# Designing a minibinder for Rhodoligotrophos TsaB

The target was TsaB from Rhodoligotrophos, the type 1 dimerization subunit of the tRNA (adenosine(37)-N6)-threonylcarbamoyltransferase complex.

Target sequence: MRILALDTAMNACSVAVVDAADEALTVLAVRSEPMERGHAEALIPMVGEAMSAAGLTFAELDRVAVTIGPGSFTGTRIGVSAAHGYALARGIPAAGVTTLQAVALTTRGLYPDDRDIIVLFDAQRGEVYGQAFRGPFCVPIAEPAAYTVAGAMQLLPRGSCILAGSGAHLLAQASRRGNLALADVSSLPDPVCVARLGLHARDQAMPLYLRPPDAKPQAPQILRAG

Starting binder sequence: MSERERERFERAIDSLLRRLALFIYVFYRNPGEGGEEAEREFRRIYRIVEEFERRLDEEDDDDDDEFRELLRDIKRMLRVLRRRLYGGDIEDE

Folding the sequences together gives this model.
């Protein structure tokens, strides 16, 4: 299974082309460029470079995977739109992968132990987007949600854990616990991890909208669950 | 912008993003074909984007900066794709 993976949700434009067979995943090409702006200009050329370096034509793709958020409003939508365009050209699926889970799996690769991983993105104004993950495959413990920093303490397990993402330091400071490890990473998803999650992703590539955990279900949550 | 106007604008933006996806499809389904059709679609989408930018500048304060940024990014991606039709002669902005 040949997968084109995209991430434009954060402060990088990243592309991977992989070949997945059984339990083995072969990386054919990876391109990652740090950037705060310019995702729209960079993505199409970077995909072309990655496909050429992989020695593949678009006809040989079986799936496109893309991060759907949380992240930049504009970057997420540019990436999702491109993923649909590439997928339509081949009549193949465009699979959505949350940015939270992609960062969790990236973090797990750097910390291959049994600690839970809590991913937190700074949502400004004292809020974070957060989700907790368990095990080597970063299975979500609960749905992603928007929290106040204080409310995000409910994501913490009793034992030690790893905090990752742009909001990790906010929760670490608020909790004052000594058994929290801050991941030493850029908090950006590895596009190879996006591809790996995209192998089994059932969600369509649609931008993700997060709600506070106490809010009534809204149409986007109902649609996401369906 | 009111909540109702924002929702209507978001639906219009979703329509533009679908058109952008279709424009990308044109380039990768049959490479080297449909130059005149692609040029017409580019101009159509580009005009719609500029009309939305004008409406944002006229109707509201500047609370909708994320919409303006998205519209600019749509134009940038359209220019990248159009450059592939003409060897990049129109996308030096």
């Amino acid at each position: 299974m040949r997968i084109l993976a995209l991430d434009t949700a954060m402060n990088a434009c990243s592309v991977a082309v992989v070949d997945a067979a059984d339990e083995a995943l072969t990386v054919l090409a990876v391109r990652s460029e740090p950037m705060e702006r310019g995702h729209a200009e960079a993505l199409i050329p970077m995909v072309g470079e990655a496909m050429s370096a992989a020695g593949l034509t678009f006809a040989e793709l079986d799936r496109v995977a893309v991060t759907i958020g949380p992240g930049s409003f504009t970057g997420t939508r540019i990436g999702v739109s491109a993923a649909h365009g590439y997928a339509l050209a081949r009549g193949i699926p465009a699979a959505g992968v949350t940015t939270l889970q992609a960062v969790a799996l990236t973090t797990r690769g750097l910390y291959p132990d049994d600690r839970d991983i809590i991913v937190l993105f700074d949502a400004q104004r004292g809020e974070v987007y957060g989700q907790a993950f368990r095990g080597p495959f970063c299975v979500p413990i609960a749905e992603p949600a928007a929290y106040t920093v204080a409310g995000a303490m409910q994501l913490l397990p009793r034992g030690s854990c790893i905090l990752a993402g742009s909001g990790a330091h906010l929760l670490a400071q608020a909790s004052r616990r000594g058994n929290l490890a801050l991941a030493d990473v850029s908090s950006l998803p590895d596009p190879v991890c996006v591809a790996r999650l995209g192998l089994h992703a059932r969600d369509q590539a649609m931008p993700l909208y997060l709600r506070p955990p106490d809010a009534k279900p809204q149409a986007p949550q109902i649609l996401r669950a369906g | 912008m009111s909540e109702r106007e924002r929702e209507r604008f978001e639906r219009a933006i979703d329509s533009l993003l679908r058109r952008l996806a279709l424009f990308i499809y044109v380039f990768y389904r049959n490479p080297g074909e449909g130059g005149e059709e692609a040029e017409r679609e580019f101009r159509r989408i580009y005009r719609i984007v500029e009309e939305f930018e004008r409406r944002l500048d006229e109707e509201d304060d500047d609370d909708d900066d994320e919409f303006r940024e998205l519209l600019r990014d749509i134009k940038r991606m359209l220019r990248v794709l159009r450059r592939r039709l003409y060897g990049g002669d129109i996308e030096d902005e």

All structures and binding effects here were computed, and only experiments could confirm them.

## Trial 1: Arg84→Tyr

With Arg84→Tyr, the binder's predicted affinity stayed about where it was. In the binder's third helix, arginine had only grazed the target's Ile44, whereas tyrosine rested against it. Elsewhere, binder Ile24 lost target Tyr86, and binder Glu69 lost its salt bridge to target Arg37, perhaps offsetting the gain. The starting design remained the parent, the best design so far.

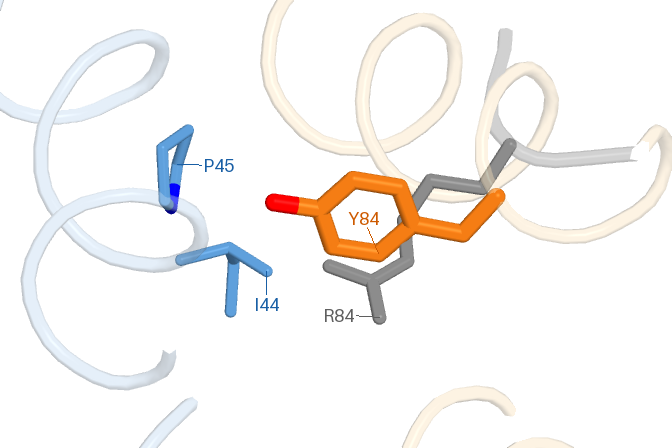
Arg84→Tyr beside target Ile44 and Pro45, with the old side chain gray, the new one orange and target residues blue. These views use one predicted model apiece and draw its polar contacts as dashes; the text follows the consensus of the predictions, so the two can differ.

## Trial 2: Ala21→Leu + Glu66→Asn

Under Ala21→Leu + Glu66→Asn, the modelled interface became far weaker. In the first helix, Ala21 had touched target His84, but leucine met Ser81 and Ala82 instead. In the third, Asn66 kept glutamate's contact with target Phe73 and added Ile222.

The binder shifted, gaining salt bridges from its Glu10 and Asp14 to target Arg77, while its Leu17 lost Arg77 and its Ile24 lost target Ala82 and Gly85. The bulkier leucine may have displaced the helix, but neither swap was tested alone. Both were dropped.

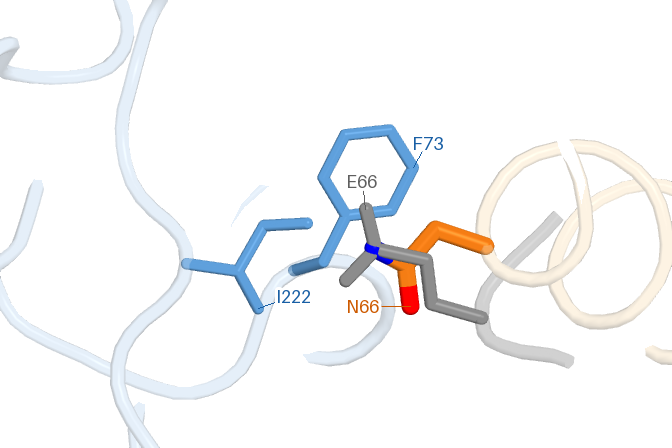
Glu66→Asn with target Phe73 and Ile222.

## Trial 3: Arg76→Asn

The Arg76→Asn variant was set against the parent, and its predicted binding was essentially indistinguishable. Arginine, in the third helix, had formed a salt bridge with target Glu41 but also sat near the like-charged target Arg37. Asparagine hydrogen-bonded to Glu41 instead. Giving up both an attraction and a repulsion may have evened out, and the parent stayed.

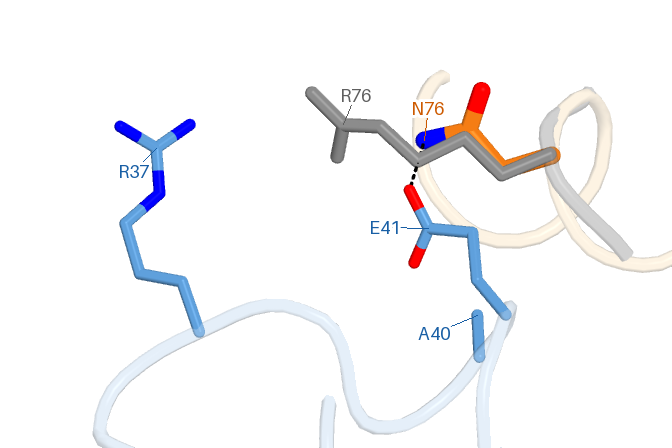
Arg76→Asn with target Arg37, Ala40 and Glu41.

## Trial 4: Met77→Leu + Val80→Thr

Carrying Met77→Leu + Val80→Thr, the binder formed a weaker predicted interaction than the parent did. Met77, in the third helix, had lain against target Ala40, Leu43, Ile44 and Ile78; leucine no longer reached Leu43. A turn along, threonine kept valine's contact with target Pro45 but lost Glu41. Binder Leu20 gained target Ser81.

A shorter, branched side chain may have fitted methionine's nonpolar site less well, although this trial could not separate the swaps. Neither was kept.

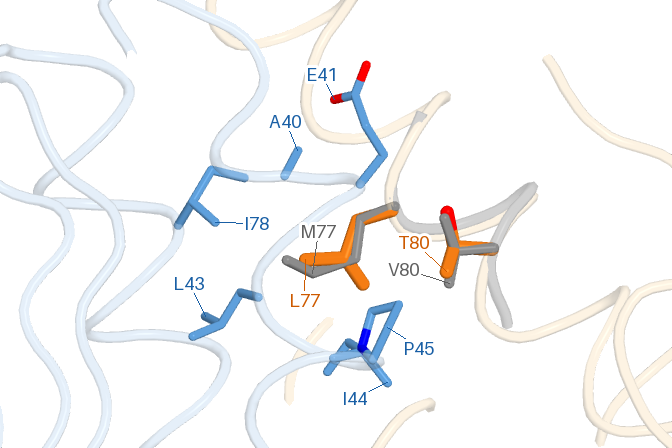
Met77→Leu + Val80→Thr among target Ala40, Glu41, Leu43, Ile44, Pro45 and Ile78.

## Trial 5: Tyr25→His

For Tyr25→His, the model expected binding to hold. Histidine, in the first helix, touched target Leu88 and Ala89 as tyrosine had, and added a hydrogen bond to the backbone of Ala89. Polar groups must give up water to make such a bond, which may explain the lack of a clear gain. The parent was unchanged.

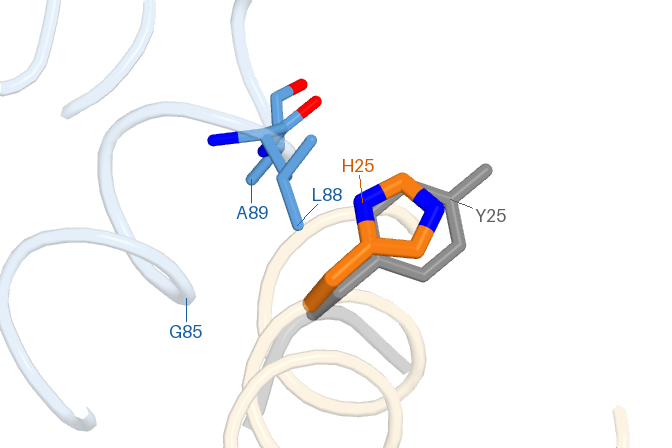
Tyr25→His beside target Gly85, Leu88 and Ala89.

## Trial 6: Glu66→Asp

With Glu66→Asp, computed affinity remained much the same. The shorter side chain preserved both the negative charge and the contact with target Phe73, so glutamate's extra reach was apparently unnecessary. The swap was not carried forward.

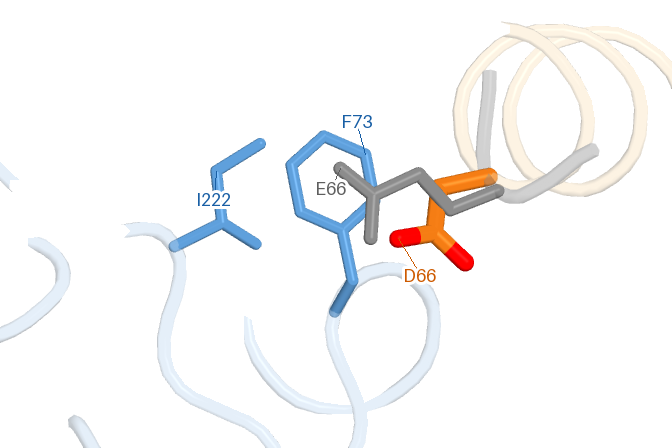
Glu66→Asp near target Phe73 and Ile222.

## Trial 7: Glu10→Met + Asp73→Ala

Under Glu10→Met + Asp73→Ala, the predicted interface became stronger. Glu10, in the first helix, had lacked a lasting partner, whereas methionine reached target Phe73. In the third helix, Asp73 had touched target Ala40 and Ile78; alanine retained only Ile78. Binder Leu20 gained target Ser81, and binder Leu70 lost target Ile78 but formed a backbone hydrogen bond to target Thr74.

Methionine suits an aromatic neighbor, and alanine avoids holding a charge against nonpolar surface. Either or both could have helped, and the double variant became the parent.

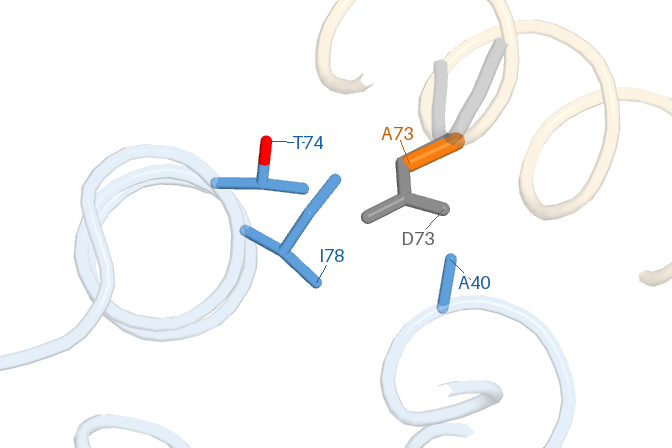
Asp73→Ala with target Ala40, Thr74 and Ile78.

## Trial 8: Val80→Phe

The Val80→Phe variant was compared with the new parent, and its computed binding was inferior. Valine had nestled among target Glu41, Ile44 and Pro45, but phenylalanine touched only Pro45. Although binder Ile24 picked up target Ile44, the ring was probably too large for valine's place. The swap was discarded.

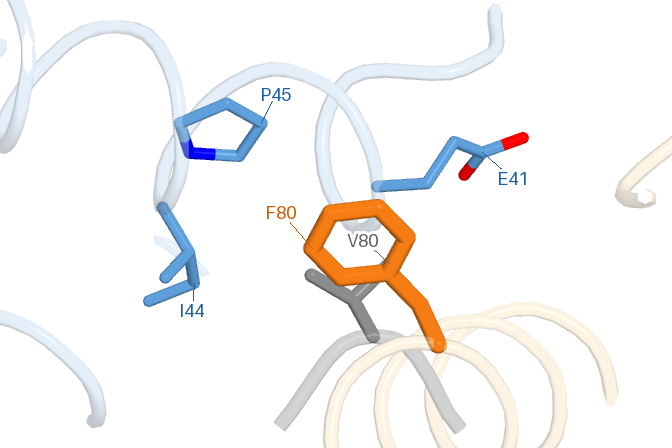
Val80→Phe with target Glu41, Ile44 and Pro45.

## Trial 9: Met77→Tyr

Carrying Met77→Tyr, the binder was predicted to interact more weakly than the parent. Tyrosine met the same target residues as methionine: Ala40, Ile44 and Ile78. Around it, however, binder Ala73 lost target Ile78, binder Glu69 lost target Thr74, and target Ser81 exchanged binder Leu20 for Leu17. A rigid ring with a polar tip may have disturbed the neighbors that flexible methionine accommodated. Met77 stayed.

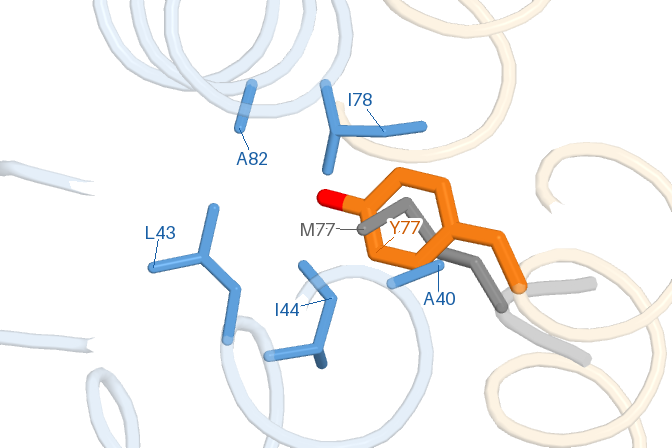
Met77→Tyr among target Ala40, Leu43, Ile44, Ile78 and Ala82.

## Trial 10: Leu20→Phe

For Leu20→Phe, the model expected binding to fall. Both side chains reached from the first helix to target Ser81, so the contacts did not explain the decline. The small serine may have offered little to a broad aromatic ring. The parent kept leucine.

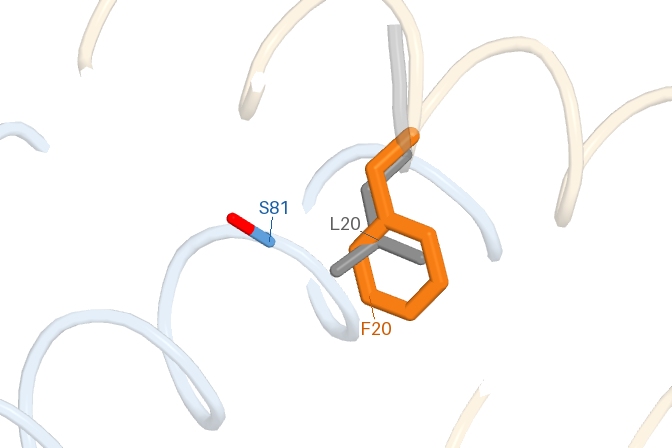
Leu20→Phe beside target Ser81.

## Trial 11: Leu17→His

With Leu17→His, predicted affinity fell sharply. Leucine, in the first helix, had leaned against target Arg77. Histidine kept that contact and added a hydrogen bond to target Ser81, so the contacts alone did not account for the drop. Leucine plausibly suited the hydrocarbon stem of arginine, where a polar ring would be costly to bury. The swap was rejected.

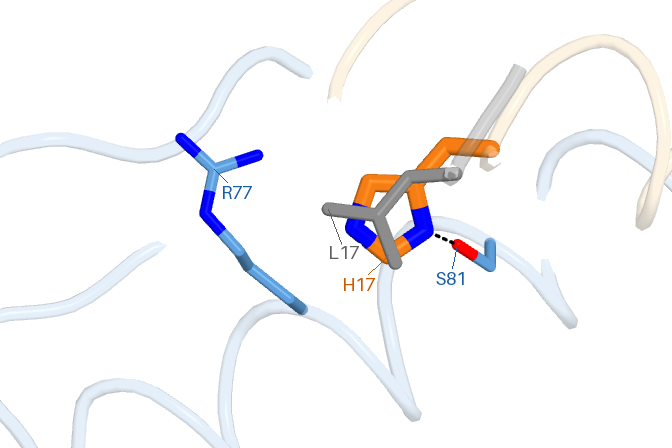
Leu17→His with target Arg77 and Ser81.

## Trial 12: Glu66→Pro

Under Glu66→Pro, the computed interface became weaker. Proline still touched target Phe73, as glutamate and aspartate had, which left the contacts uninformative. It lacks an amide hydrogen and restricts the backbone, so it may have strained this part of the third helix. Glu66 was retained.

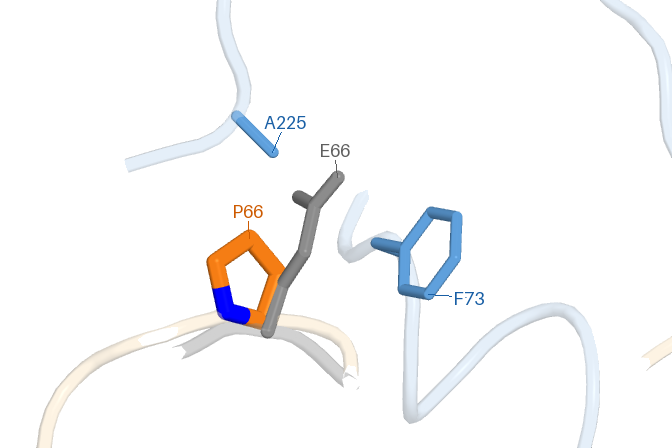
Glu66→Pro near target Phe73 and Ala225.

## Trial 13: Tyr25→Ala

The Tyr25→Ala variant was set against the parent, and its predicted binding was superior. Alanine kept tyrosine's contacts with target Leu88 and Ala89 and added Gly85, while binder Ile24 lost target Tyr86. Glycine leaves a helix surface flat, and a methyl group may have allowed a closer approach there. That reading also fitted the earlier neutral result with histidine, which was still a ring. This variant became the parent.

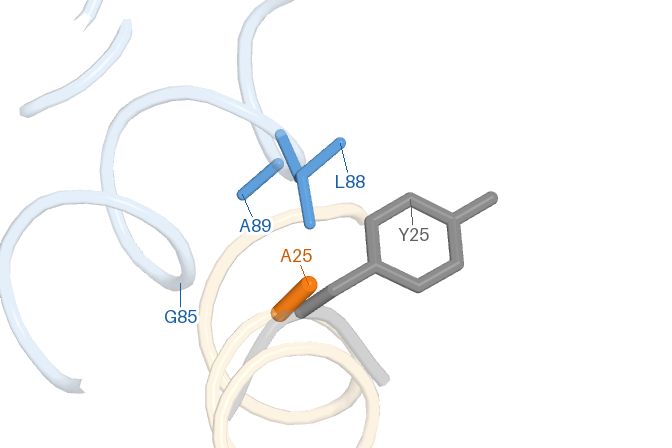
Tyr25→Ala against target Gly85, Leu88 and Ala89.

## Trial 14: Arg76→Asp + Ile90→Val

Carrying Arg76→Asp + Ile90→Val, the binder formed a predicted interaction that roughly matched the parent's. Aspartate still touched target Glu41, but replaced arginine's salt bridge with a pairing of like charges. Binder position 90, in a loop, had no persistent target contact before or after. Together with the asparagine result, this suggested that the salt bridge contributed little, though compensation by valine was not excluded. The parent stood.

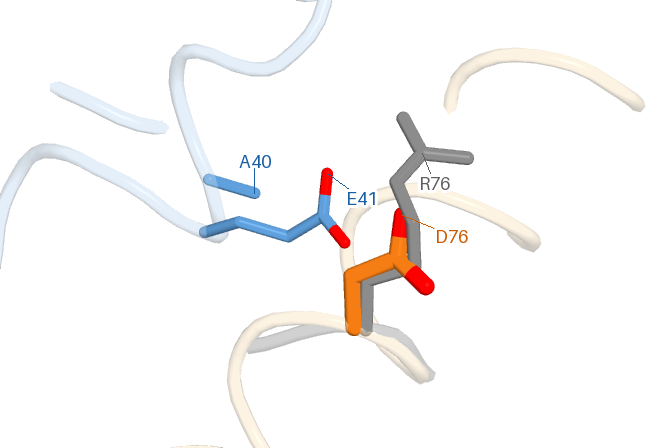
Arg76→Asp with target Ala40 and Glu41.

## Trial 15: Val80→Thr

For Val80→Thr, the model expected little change in binding. Threonine kept target Pro45 and lost Glu41, and the binder shifted on the target. Its valine-like size may explain why it was tolerated where phenylalanine was not. The result also pointed toward Met77→Leu as the liability in trial 4, although the parent had changed since then. The swap was not adopted.

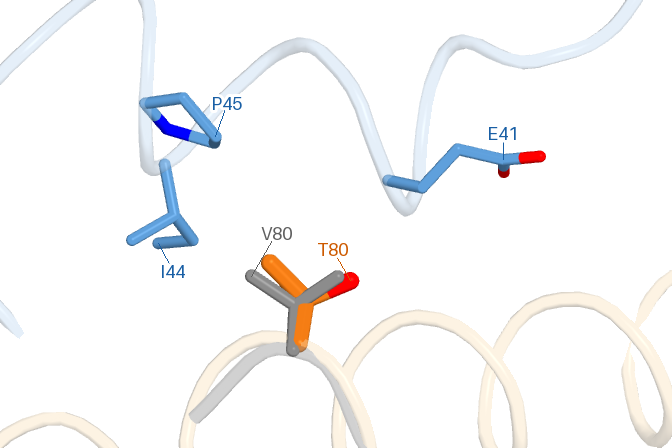
Val80→Thr with target Glu41, Ile44 and Pro45.

## The final design

The best design came from trial 13 and carried Glu10→Met + Tyr25→Ala + Asp73→Ala. Its predicted binding was far better than that of the starting design, and its interface was modelled with confidence.

Final binder sequence: MSERERERFMRAIDSLLRRLALFIAVFYRNPGEGGEEAEREFRRIYRIVEEFERRLDEEDDDDDDEFRELLRAIKRMLRVLRRRLYGGDIEDE

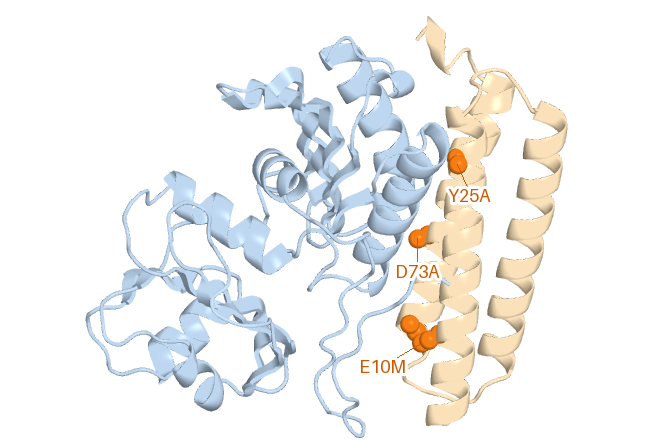
The final complex, with the target pale blue, the binder pale orange and side chains that differ from the start as orange spheres.

## What this target wants from a binder

The predictions favored a largely nonpolar face, built from the binder's first and third helices, with side chains sized to their sites. On the first helix, they preferred leucine at 17 against target Arg77, leucine at 20 against Ser81, and small alanine at 25 against Gly85, Leu88 and Ala89. Binder Ala21, Ile24 and Tyr28 completed this face, though none was varied alone.

On the third helix, they favored flexible methionine at 77 against target Ala40, Ile44 and Ile78, and a compact valine or threonine at 80 beside Pro45. Binder Met10 and Ala73, meeting target Phe73 and Ile78 respectively, were favored as a pair over acidic residues. Binder Phe67 and Leu70, never varied, also covered target Phe73. Position 66 accepted either acid, and position 76 tolerated very different polar side chains.

The predictions argued against rings at binder positions 17, 20, 77 and 80, proline at 66, and the combination of Leu21 with Asn66. New hydrogen bonds and salt bridges brought no reliable gain in computed binding, and a close nonpolar fit appeared to matter more.